Mutating a minibinder against a DUF6916 domain-containing protein

The target is a DUF6916 domain-containing protein from Skermanella stibiiresistens.

Target sequence: MGVMMICEVVEIDYFQKQIGNIFMAQIGMEQVELRLIRIKEEVRGPRSTRTPFTLTFANPRDDERLERGRYDLVSEEGRKFQEVNLAPQAVRGQIQTYVAFFR

Starting minibinder, 80 residues: SKYIFIVIDPGKGTFEEALKEIKKIIKELEKEKNKYIYIVTTSKGDEKEFNTAKEILNYIKKLKKELKKDDKILLYIILN

Structure prediction before any mutation:
């Protein structure tokens, strides 16, 4: 983490307005579409300055897979989120999903 | 594609149009022999899974009464 933590200015309210919208994950010269399908507030620890939350993304294309890693995401509105940790989840039905955790 | 995603705004004039579209889609899917999983999520973190059109429409209408106008409802449909 750098001197300024960009993640601390990221509010759950922004993502709540984006449910169902596409975020583009940047992978070198390529982009992978991730649809925001779930937002979950997590239990807040006593030292948290905010309620942590988890985002779940679905990849609507089954020929594009992300490995666990850090990705730059760009929302449909052009807002950038740097170095978002995405972890692949077990599939549900036939859909691959990824979770991102925000403290 | 195996996936259908429908965003519904409970406080906007497009809500009734979205319900009509959902009803059409489910009616067509019910003609198929395939089985589908229907999941409804919201901007507030609600999530519920269904197997029937009637249950889905009733739940979305209930959500409209409970959610604020700037909330969102997502229906997504997965081939089982």

All structures and binding effects described here are computed, and none has been measured.

Round 1 tries E47L in the binder's third strand, where the glutamate lies against target R38 and forms salt bridges with target R38 and R92. The mutant is predicted to bind worse than the starting design, which remains the incumbent. The binder shifts and L47 settles against target I37. Some contacts form elsewhere, but binder K2 and Y3 lose their hydrogen bonds to target Q94. Leucine cannot pair with the arginines, which probably accounts for the setback.

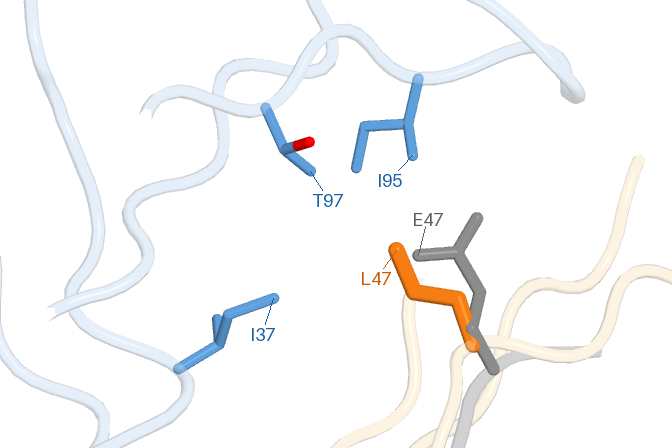
E47L near target I37, I95 and T97, with the old binder laid onto the new pose, the old side chain gray, the new one orange and target residues blue. Here and below, any dashes link polar atoms that lie close in one sampled model; a bond that most other predictions lack is treated as absent in the text.

Round 2 makes Y3S in the binder's N-terminal loop. The tyrosine rests on target P60, Q94 and I95 and hydrogen-bonds to the Q94 backbone. Y3S outperforms the starting design in silico and becomes the incumbent. The serine only grazes target P60 and I95, and binder K2 loses its links to target D62 and Q94. These losses do not explain the gain, but they suggest that the N-terminal contacts are dispensable.

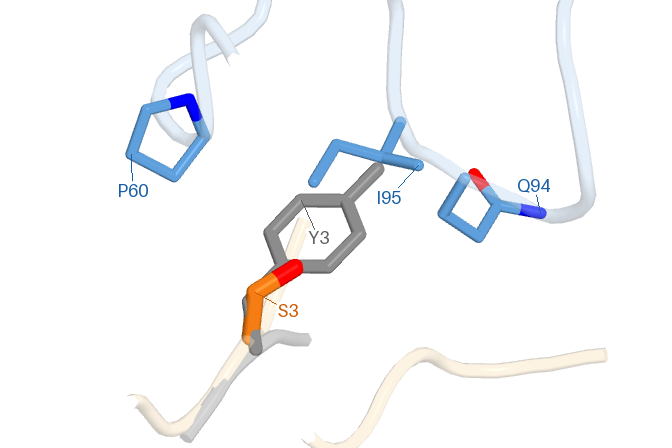
Y3S beside target P60, Q94 and I95.

In round 3, F5M replaces a ring in the binder's first strand that sits against target R35, I37 and P60. Predicted binding is far worse, and F5 stays. The mutant cannot be placed on the target with confidence. A flexible methionine may be a poor substitute for a broad, rigid ring on this patch.

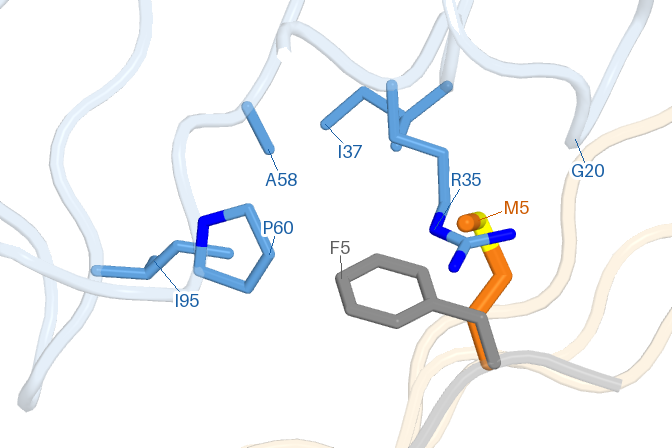
F5M laid onto the earlier pose, among target residues including R35, I37, A58 and P60.

Round 4 tests S43M at a binder loop residue that touches target Q16 and hydrogen-bonds to it through its own backbone. The mutant underperforms the incumbent in silico by a wide margin and is dropped. M43 still touches Q16, and binder I39 and E47 gain contacts with target R92, but the hydrogen bond is gone. The larger side chain may keep the loop from seating closely.

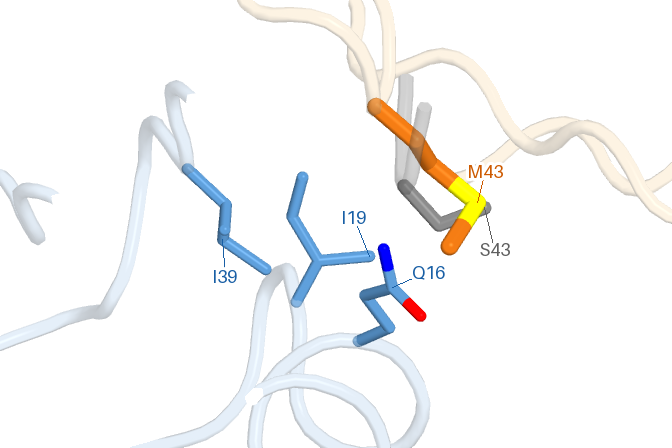
S43M with target Q16, I19 and I39.

Round 5 introduces I39Q in the binder's second strand, where the isoleucine only brushes target R92. This variant is predicted to bind far worse, so the incumbent stands. No reliable bound arrangement emerges. So slight a contact hardly explains the loss; isoleucine favors strands and may be supporting the binder's sheet.

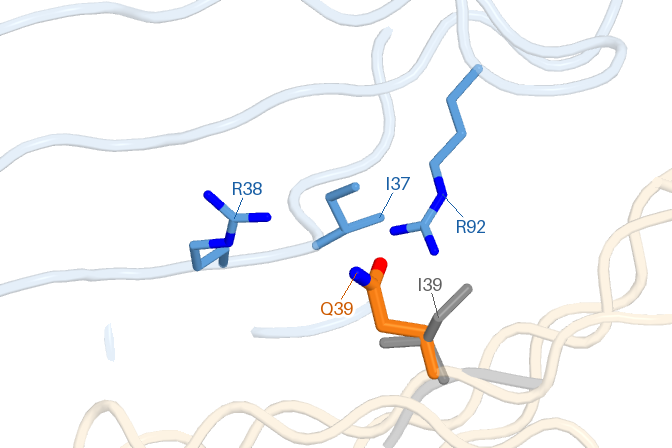
I39Q laid onto the earlier pose, near target I37, R38 and R92.

Round 6 changes the same isoleucine, at the fringe of target R92, with I39D. It too underperforms badly in silico and is discarded. Again the pose is uncertain, even though an acid could in principle pair with the nearby target arginines. Both polar replacements fit the idea that this position needs a hydrophobic, strand-forming residue.

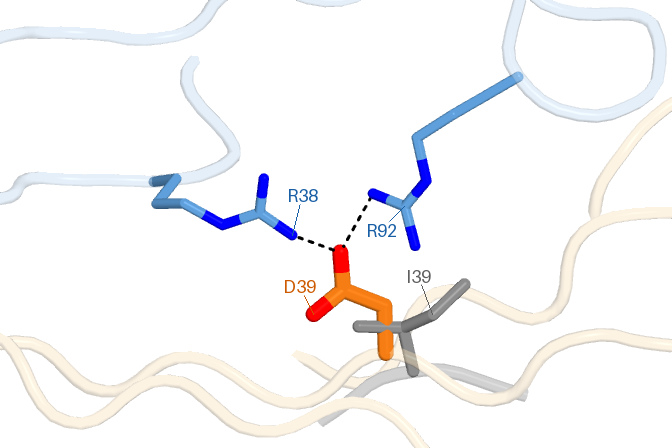
I39D near target R38 and R92.

Round 7 makes N80A at the binder's C-terminus, which has only a glancing contact with target G93. Predicted binding is about the same, and the incumbent keeps N80. The alanine skims target G93 and Q94, so neither side chain appears to contribute much.

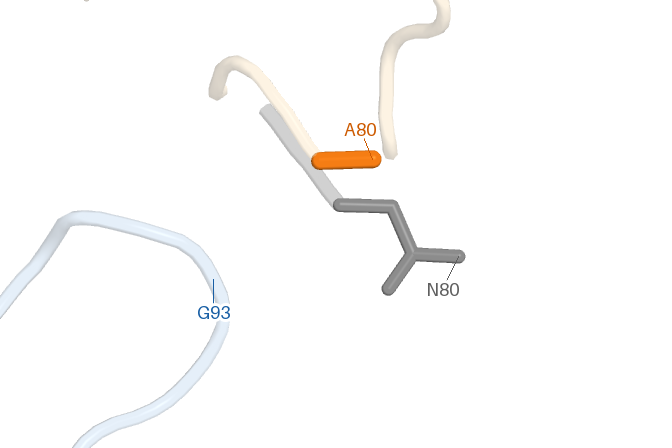
N80A next to target G93.

Round 8 tries E47F. In the incumbent, this glutamate lies along target R38 and forms a salt bridge with it. The mutant is predicted to bind far worse and is set aside. The ring still lies against R38 but cannot pair with its charge. Contacts rearrange elsewhere: binder G45 and Y76 gain hydrogen bonds, while binder F5, V7 and S43 come away from target I37, G20 and Q16, respectively. Together with E47L, this suggests that hydrophobic contact cannot replace the negative charge here.

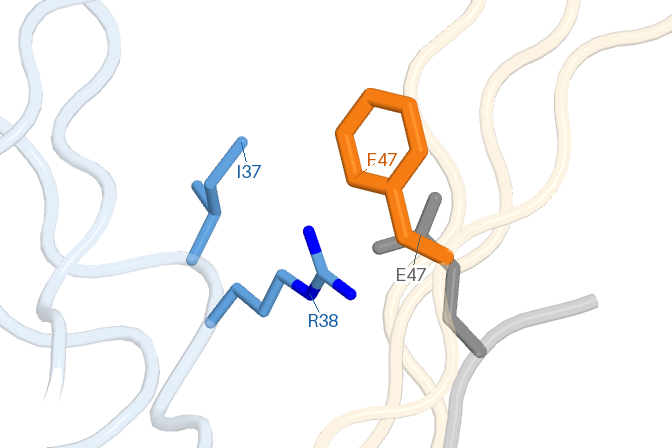
E47F with target I37 and R38.

In round 9, V7N alters a valine in the binder's first strand that rests on target G20. The mutant outperforms the incumbent in silico, and Y3S+V7N is carried forward. N7 keeps the contact and adds a hydrogen bond to the G20 backbone. Binder K72 also reaches target K17, while binder L74 leaves target I19. Glycine leaves its backbone accessible, and a small amide that can bond to it is the likely source of the gain.

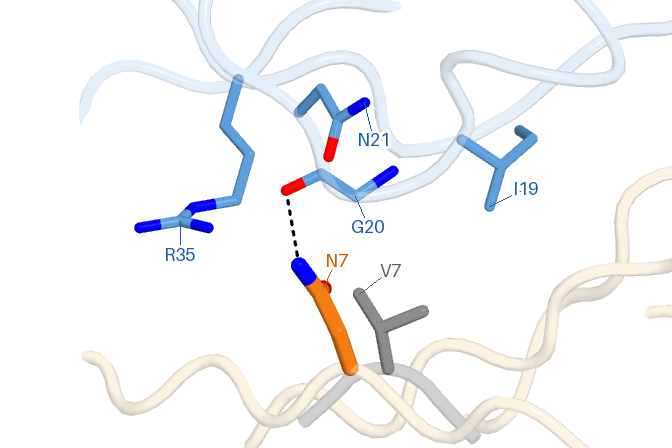
V7N with target I19, G20, N21 and R35.

Round 10 tests K64R in the binder's second helix, where the lysine has no lasting contact with the target. The mutant performs on a par with the incumbent in silico and is not adopted. Arginine makes no lasting contact either, consistent with a harmless, charge-preserving swap away from the interface.

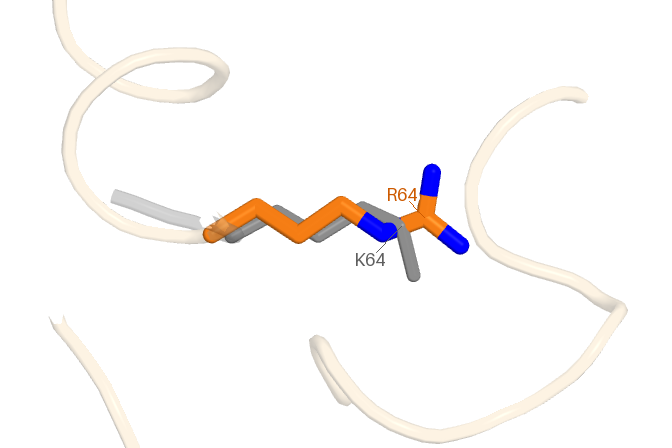
K64R, with no target residue close enough to draw.

Round 11 puts L74M into the binder's fourth strand, where leucine sits against target G20 and I37. The variant is predicted to bind far worse, and L74 is retained. Methionine touches the same residues, so the contacts do not explain the drop. Possibly the branched leucine fits more snugly and has less flexibility to lose.

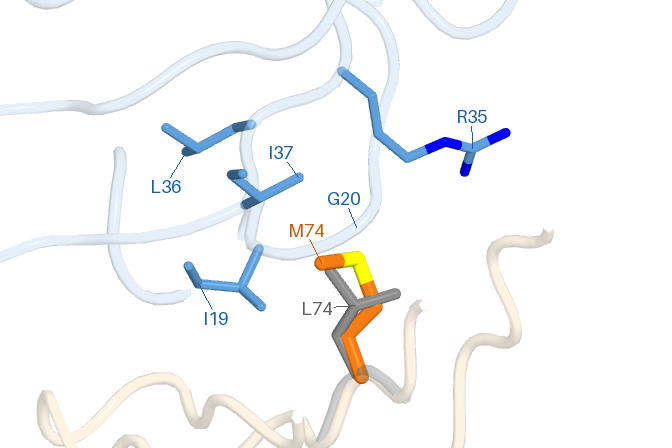
L74M with target I19, G20, R35, L36 and I37.

Round 12 makes Y38G in the binder's second strand, removing a ring that has no steady contact with the target. The mutant is predicted to bind better, making Y3S+V7N+Y38G the incumbent. G38 has no steady target contact either, but binder Y76 takes over from binder I78 against target I95. The effect is presumably indirect, perhaps a small adjustment of the sheet. Glycine usually destabilizes strands, so this result may not generalize.

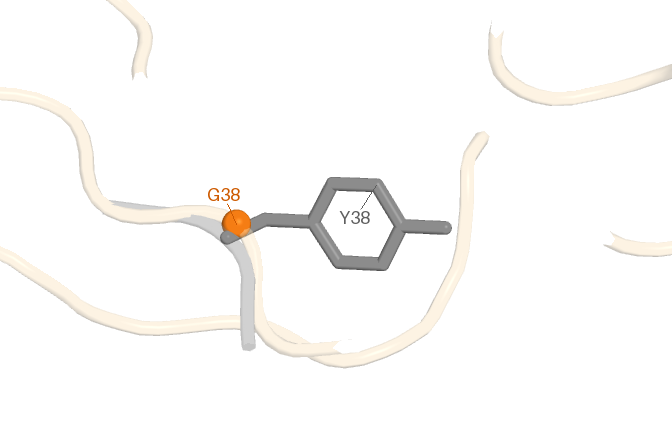
Y38G, with no target residue near enough to be shown.

Round 13 tries S43V at the binder loop serine, which in the incumbent touches target Q16. In silico the mutant underperforms heavily, and serine stays. The complex has no dependable pose. Both methionine and valine are larger than serine and lack its hydroxyl, so either added bulk or lost polarity could be responsible.

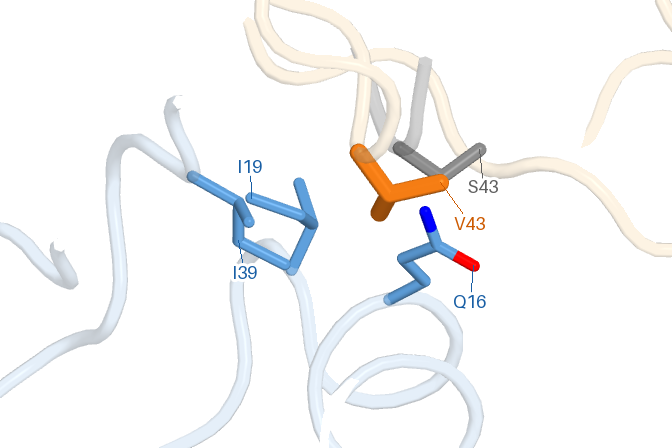
S43V laid onto the earlier pose, near target Q16, I19 and I39.

In round 14, N7W replaces the binder asparagine that touches target G20 and hydrogen-bonds to its backbone. Predicted binding is far worse than the incumbent's, so N7 is kept. The mutant finds no convincing position on the target. Since valine and asparagine are both accommodated, tryptophan is probably too large for this close approach.

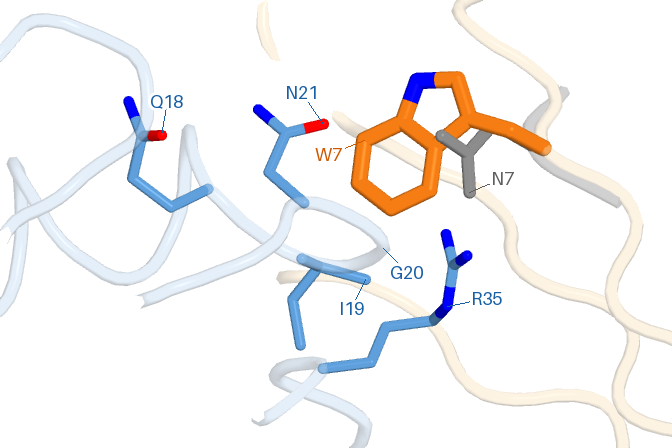
N7W laid onto the earlier pose, with target Q18, I19, G20, N21 and R35.

Round 15 tests D70E at a binder loop residue with no persistent target contact. Predicted binding is essentially unchanged, and the incumbent stands. The longer acid also finds no steady partner on the target, which probably explains why it makes little difference.

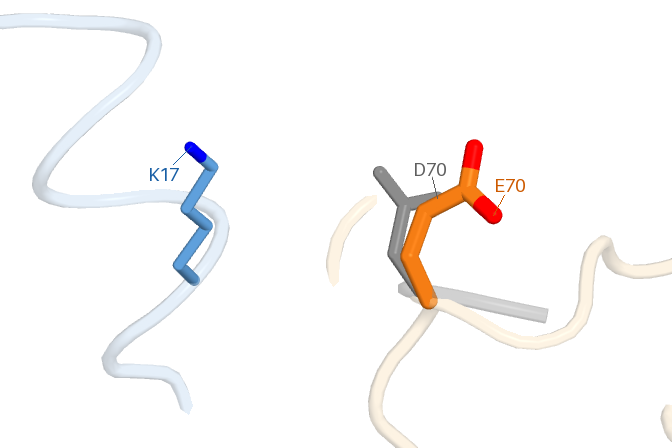
D70E with target K17.

Round 16 makes Y76S in the binder's fourth strand, where the tyrosine lies across target I37 and I95. The mutant underperforms the incumbent in silico and is not kept. Serine scarcely reaches I37, and binder N7 loses its hydrogen bond to target G20. Binder L74 and I78 pick up target I19 and I95, respectively, and binder L79 forms a backbone hydrogen bond with target Q94. These additions apparently cannot make up for a ring covering the target's hydrophobic surface.

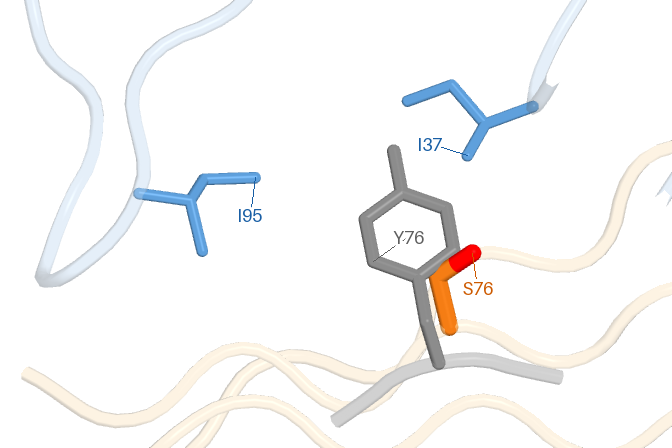
Y76S beside target I37 and I95.

The best design overall is Y3S+V7N+Y38G. It is predicted to bind far better than the starting design, and its interface is modelled with confidence.

Final sequence: SKSIFINIDPGKGTFEEALKEIKKIIKELEKEKNKYIGIVTTSKGDEKEFNTAKEILNYIKKLKKELKKDDKILLYIILN

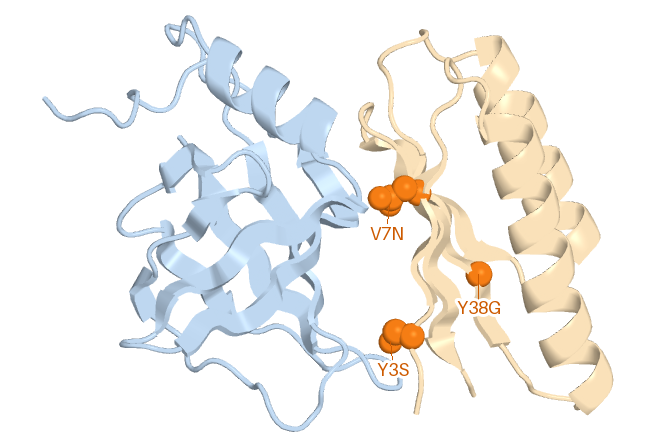
The whole final complex, with the target pale blue, the binder pale orange and the side chains that differ from the start as orange spheres.

The predictions favor a binder whose sheet covers target I37 and its surroundings with well-fitted hydrophobic side chains. On the binder, that means an aromatic F5 against target R35, I37, A58 and P60, a branched L74 against target G20 and I37, and an aromatic Y76 across target I37 and I95. Binder I39 also appears to matter despite little direct contact.

Around this patch, the predictions favor a small hydrogen-bonding residue at binder position 7 for the target G20 backbone, serine at binder position 43 beside target Q16, and an acid at binder position 47 facing target R38. Binder T41 hydrogen-bonds to the target I37 backbone and binder E49 pairs with target R92 in both the starting and final designs, though neither is tested by mutation. Serine at binder position 3 and glycine at 38 are preferred to tyrosine, for reasons the contacts leave unclear.

The binder changes to avoid, by these predictions, are methionine at 5 or 74, a bulky ring at 7, polar residues at 39, larger hydrophobic residues at 43, hydrophobic replacements for the acid at 47, and loss of the ring at 76. Mild changes at binder positions 64, 70 and 80 make little computed difference.